Point mutants of a minibinder against a CSD domain-containing protein

The target was a CSD domain-containing protein from Gammaproteobacteria.

Target sequence: MQTGVVKWFNNAKGYGFILSDIGHVDIFAHYSAIEMEGYRTLKAGQCVSYETVDGAKGLHASHIKLLETVHVPTAQFNDNKQAEPTKRSNLSESAETT

Starting binder sequence: PSPEEQADYRELGEFVMLNLSQEDLRWFNRMMMAIMGANFSKKELIEIYEKMRPIFKEALKEGPSKRVQRAMKILLKELLEVIKRQ

Structure prediction before any mutation:
Amino acid sequence: MQTGVVKWFNNAKGYGFILSDIGHVDIFAHYSAIEMEGYRTLKAGQCVSYETVDGAKGLHASHIKLLETVHVPTAQFNDNKQAEPTKRSNLSESAETT
Amino acid sequence: PSPEEQADYRELGEFVMLNLSQEDLRWFNRMMMAIMGANFSKKELIEIYEKMRPIFKEALKEGPSKRVQRAMKILLKELLEVIKRQ
Repeated sequence: MQTGVVKWFNNAKGYGFILSDIGHVDIFAHYSAIEMEGYRTLKAGQCVSYETVDGAKGLHASHIKLLETVHVPTAQFNDNKQAEPTKRSNLSESAETT
Repeated sequence: PSPEEQADYRELGEFVMLNLSQEDLRWFNRMMMAIMGANFSKKELIEIYEKMRPIFKEALKEGPSKRVQRAMKILLKELLEVIKRQ
């Protein structure tokens, strides 16, 4: 499982790219790989989890799921969210929800 | 886009996902950003076009459907229109 932020997604065409949190690379995201109820789409700035598929040709995302967190427009920012180091360690010793 | 054009684009997305290399996908990403209005210089736009033409031509060896082929042609035409407006 990897995490990233949607760089862009075109609803009419059904694809876009996710900016990987760790690799600073854009990962291709097709609408068929999105796991959500209703119309499968993404919006720029949404945080997602996904798995990288290394096919014979290139990388693409699978099992794309929205994360319940707020958007992270300037990821490694330190002014508002630096209190969540690894995600959802909402309690220092317990209680990680989401 | 008409329902038929939307289907063409959606089928292209699946084809691109399965058949383009990571390097080719980087050029495809840049082409799509240019079509959507991202700020590229005319020199950059021409470079993107000159890279994408052979990428799509090579991809034809995978035997894409007529829908995918139409979408490829439309995208290259749209990129040319962006270049002309510069």

All structures and binding outcomes described here were computed, and none was measured.

The first mutant, Q6E, altered a glutamine in binder helix 1 that grazed target A12 and Y39. It was predicted to bind about as tightly as the starting design, which remained the current lead. The glutamate rested against target A12. The two side chains are similar in size, and the added negative charge appeared to make little difference.

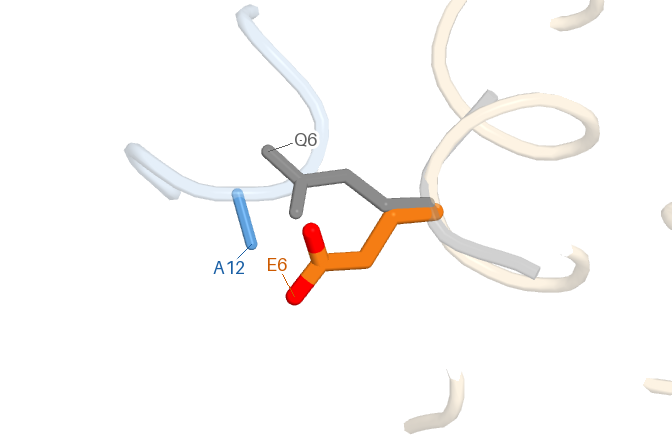
Q6E beside target A12, with the old binder laid onto the new pose, the old side chain in gray, the new one in orange and the target residue in blue. Dashes in these pictures mark polar contacts in a single prediction; the text follows the consensus of the predictions, so the two can differ.

L80K replaced a leucine in binder helix 4 that had no persistent contact with the target. The mutant's modelled grip was scarcely tighter or looser than before, and the mutation was not kept. The lysine also stayed clear of the target, which probably explained the indifference to a new charge.

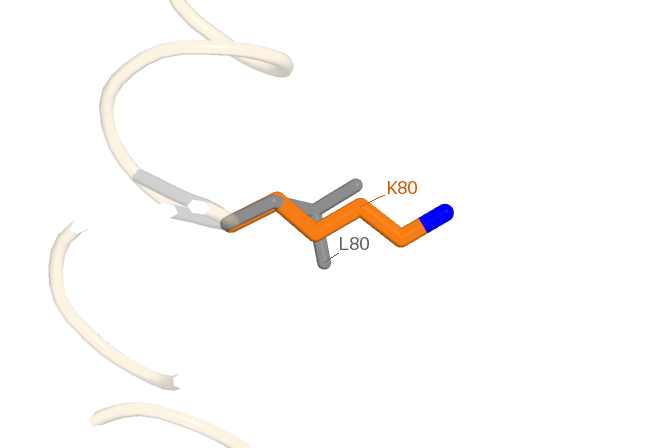
L80K, with the old binder laid onto the new pose and no target residue near enough to draw.

N19Y placed a tyrosine in binder helix 1, where the asparagine had brushed target K57. Relative to the current lead, predicted binding was essentially unchanged, and the asparagine stayed. Despite its larger surface, the tyrosine made only the same marginal contact.

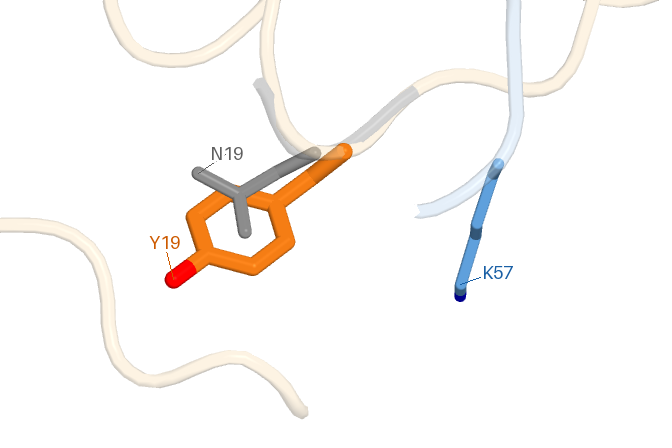
N19Y shown with target K57.

M36Q exchanged a methionine in binder helix 2, which lay against target W8, for a polar residue of similar length. Per the model, the mutation probably enhanced recognition of the target, and this mutant became the current lead. The glutamine preserved the packing against W8 and added a hydrogen bond to target N10. An amide may have suited this spot because it could both cover the ring and engage a polar neighbour.

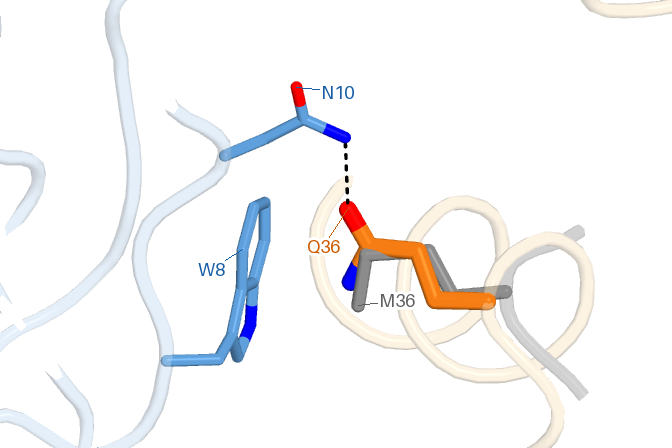
M36Q shown with target W8 and N10.

N19F, made on the M36Q background, returned to the binder asparagine at the edge of target K57. This mutant was predicted to bind much like the current lead and was set aside. Phenylalanine, like tyrosine, only skimmed K57, suggesting that a ring had little to pack against here, with or without a hydroxyl.

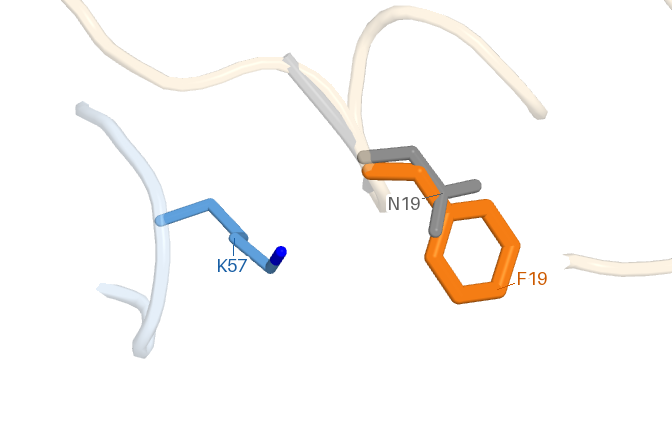
N19F shown with target K57.

L25Y enlarged a leucine in binder helix 2 that lightly touched target F17, F28 and L59. The mutant's computed grip was looser than before, so the leucine was retained. The tyrosine pressed against those residues and target G58, but binder R10 lost its hydrogen bond to target Y39. The bulkier ring may have shifted the binder, gaining local packing at the expense of fit elsewhere.

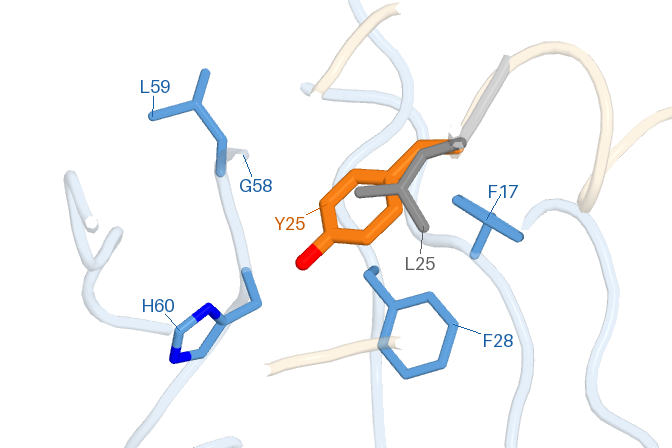
L25Y among target F17, F28, G58, L59 and H60.

L20F changed a binder loop leucine that made glancing contact with target K57 and G58. Predicted binding persisted at about the level of the current lead, and the mutation was not adopted. The backbone of the new residue formed a hydrogen bond with the backbone of target G58. That bond did not involve the ring and apparently brought no net benefit.

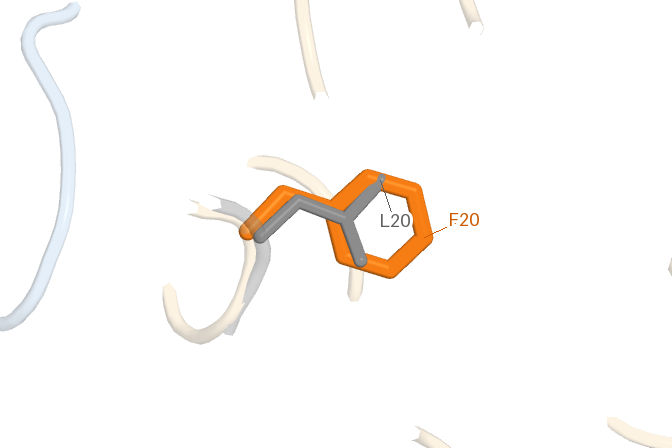
L20F, with no target residue near enough to draw.

M32E introduced an acid into binder helix 2, where the methionine had nestled against target W8, K13 and Y15. According to the model, recognition was probably enhanced, and M32E/M36Q became the current lead. The glutamate still packed against W8 and Y15, and it formed a salt bridge with K13 and a hydrogen bond to Y15. Binder Q36 lost its hydrogen bond to target N10, but the new polar pairings presumably outweighed that loss.

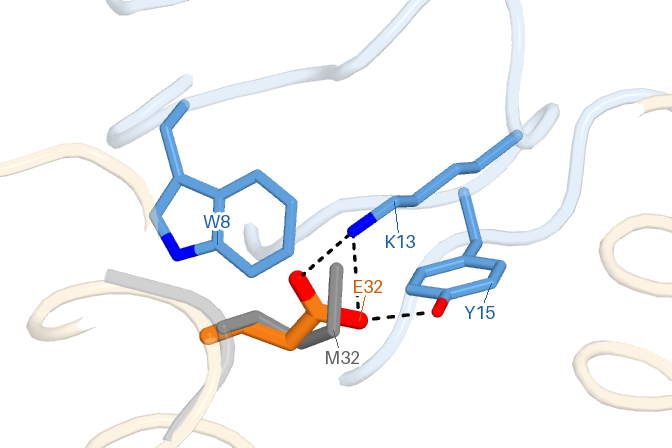
M32E shown with target W8, K13 and Y15.

Q6R put a positive charge at binder position 6, where the glutamine now leaned on target A12. The mutant was expected to bind about as well as the current lead and was not carried forward. The arginine kept the A12 contact and reached target Y39 with a hydrogen bond. Since neither charge altered the prediction appreciably, this position seemed tolerant of different polar side chains.

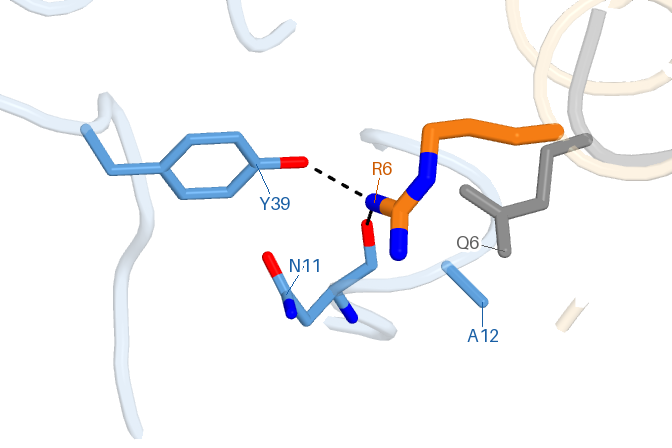
Q6R shown with target N11, A12 and Y39.

S21Y replaced a small binder loop residue that just reached target K57. The modelled grip was neither clearly tighter nor looser, and the serine was kept. The tyrosine lay along K57, and binder R10 gained a hydrogen bond to the backbone of target N11. Packing against a flexible lysine may have contributed too little to matter.

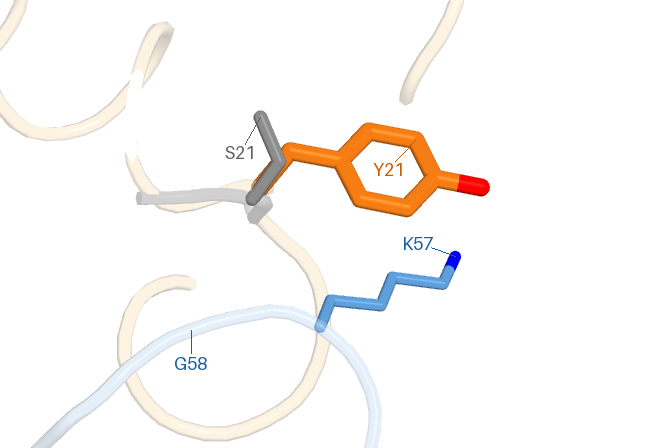
S21Y shown with target K57 and G58.

L12I swapped a leucine in binder helix 1, in faint contact with target Y15, for its isomer. Relative to the current lead, predicted binding deteriorated, and the mutant was dropped. The isoleucine touched Y15 just as faintly. Binder R10, however, gained hydrogen bonds to the backbones of target N11 and A12 while losing the one from its own backbone to target H30. Branching at the beta carbon, which is less favorable in helices, may have altered how helix 1 was seated.

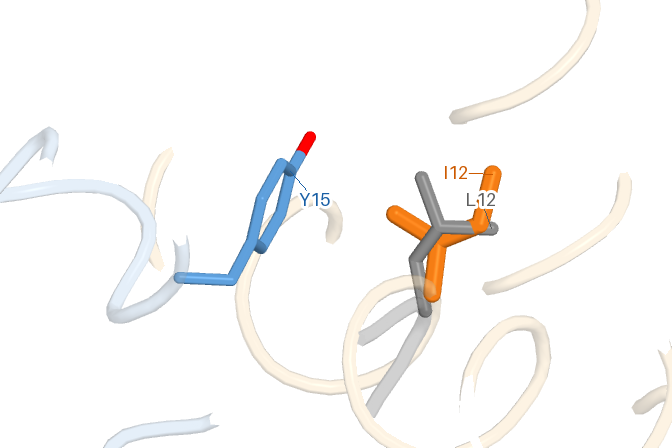
L12I shown with target Y15.

F28K removed an aromatic ring in binder helix 2 that sat against target Y15 and F17. Per the model, the mutation probably impaired recognition severely, and it was rejected. The lysine hydrogen-bonded to Y15 but did not reproduce the packing. Binder L25 settled against target F17 and binder R10 bonded to the backbone of target N11, while the hydrogen bonds from binder R10 to target H30 and from binder Q22 to target L59 disappeared. A flexible, charged chain was probably poor cover for this aromatic surface.

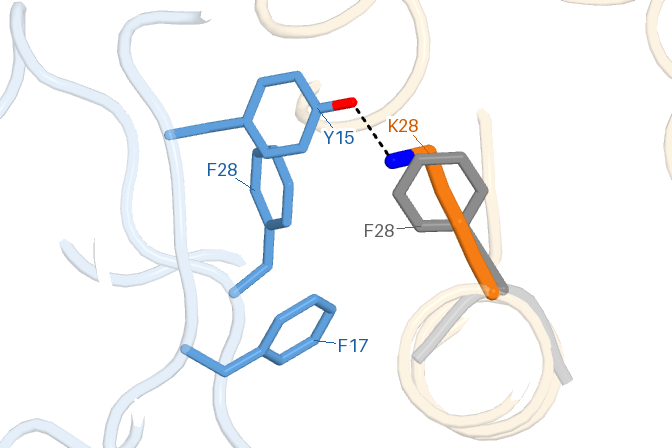
Binder mutation F28K shown with target Y15, F17 and F28.

P1H changed the binder's N-terminal proline, which rested on target A12. The mutant was predicted to bind much as the current lead did and was not retained. The histidine found no lasting partner, while binder R10 gained a hydrogen bond to the backbone of target N11. The terminal contact therefore appeared dispensable.

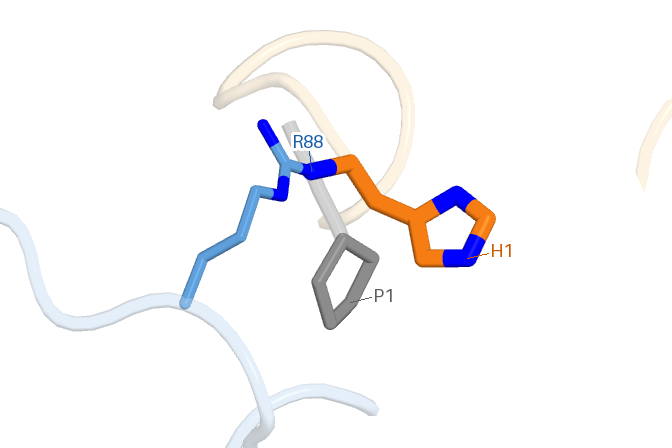
P1H shown with target R88, with the old binder laid onto the new pose.

Y9W enlarged an aromatic residue in binder helix 1 that packed against target K13. The mutant's predicted grip was tighter than before, making Y9W/M32E/M36Q the current lead. The tryptophan packed against the same lysine, so the contacts alone did not explain the gain. Its broader ring may have covered the lysine side chain more fully.

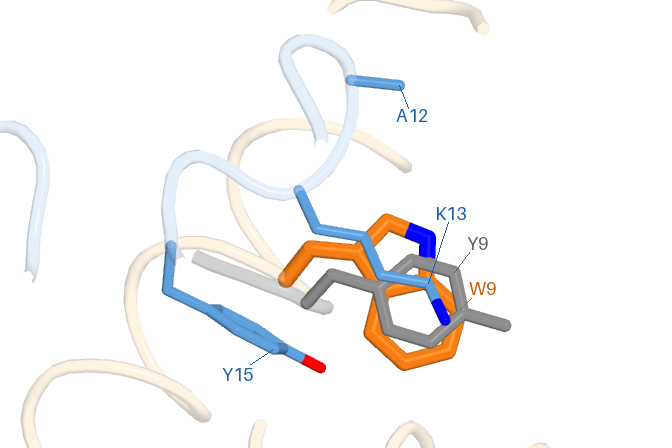
Y9W shown with target A12, K13 and Y15.

M33V shortened a methionine in binder helix 2 that lay across target K7 and W8. Computed binding held roughly steady relative to the current lead, and the methionine stayed. The valine maintained contact with W8 but no longer packed against K7, implying that the K7 contact added little.

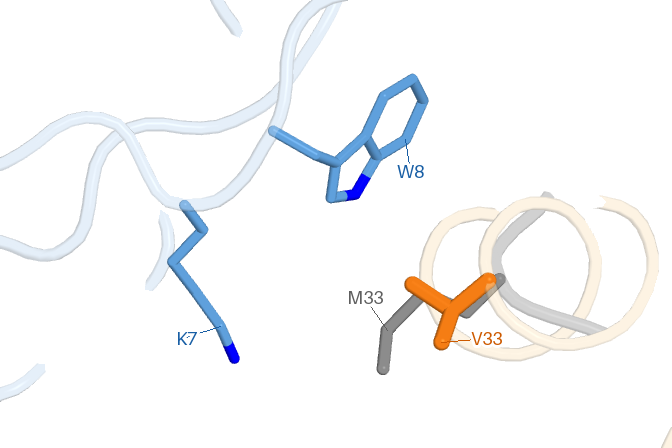
M33V shown with target K7 and W8.

L20N substituted a small polar residue for the binder loop leucine on the fringe of target K57 and G58. By the model's estimate, recognition was probably greatly impaired, and the leucine was kept. The asparagine only grazed target L59, and such marginal contacts did not account for so large a loss. Because phenylalanine had been tolerated, a large hydrophobic residue may have been needed to support the binder's own loop between helices 1 and 2.

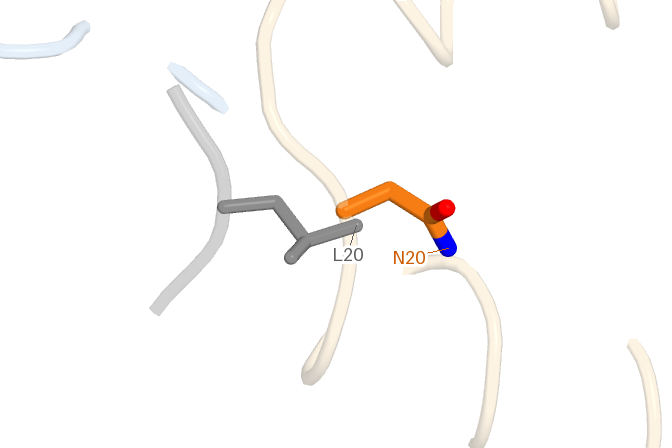
L20N, with no target residue close enough to be shown.

The best design overall was Y9W/M32E/M36Q. It was predicted to bind far better than the starting design, and its interface was modelled with confidence.

Final binder sequence: PSPEEQADWRELGEFVMLNLSQEDLRWFNRMEMAIQGANFSKKELIEIYEKMRPIFKEALKEGPSKRVQRAMKILLKELLEVIKRQ

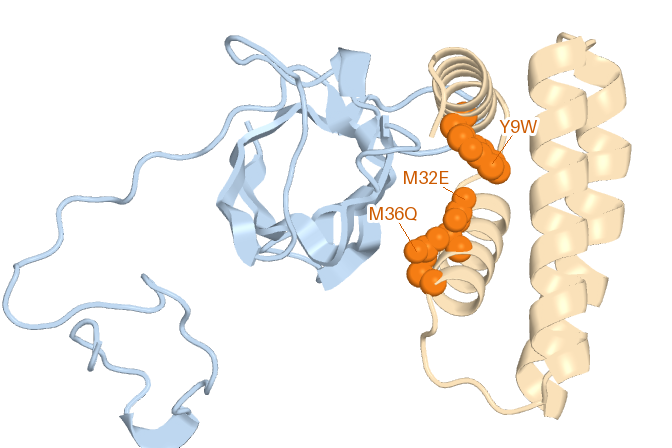
The whole final complex, with the target in pale blue, the binder in pale orange and the side chains changed by Y9W/M32E/M36Q as orange spheres.

Taken together, the predictions favored a binder that covered the aromatic residues on the target's strands with hydrophobic side chains from helices 1 and 2. Binder F28 lay on target Y15 and F17, binder V16, M17 and L25 gathered around target F28, and binder M17 also reached target H30 and H60. At binder position 33, either methionine or valine served against target W8. Polar contacts surrounded this patch: binder N29 bonded to target W8 and D26, binder Q22 to the backbones of target D26 and L59, binder Q6 and R10 to target Y39, and the backbones of binder R10 and E14 to target H30. Binder E62 in helix 3 formed a salt bridge with target K57. Binder positions 10, 14, 16, 17, 22, 29 and 62 were never mutated, so their roles were inferred from the modelled structures alone.

The predicted gains clustered around target W8 and K13. They favored tryptophan at binder position 9 to lie against K13, and glutamate at position 32 to pair with that lysine while still touching target W8 and Y15. Glutamine was preferred to methionine at binder position 36, although its hydrogen bond to target N10 did not survive into the final design. Charges at binder positions 6 and 80 and aromatic rings at 19 and 21 offered no clear advantage. The predictions favored avoiding tyrosine at binder position 25 and isoleucine at 12 and, most strongly, keeping an aromatic ring at 28 and a large hydrophobic residue at 20 rather than the charged or polar replacements tried there.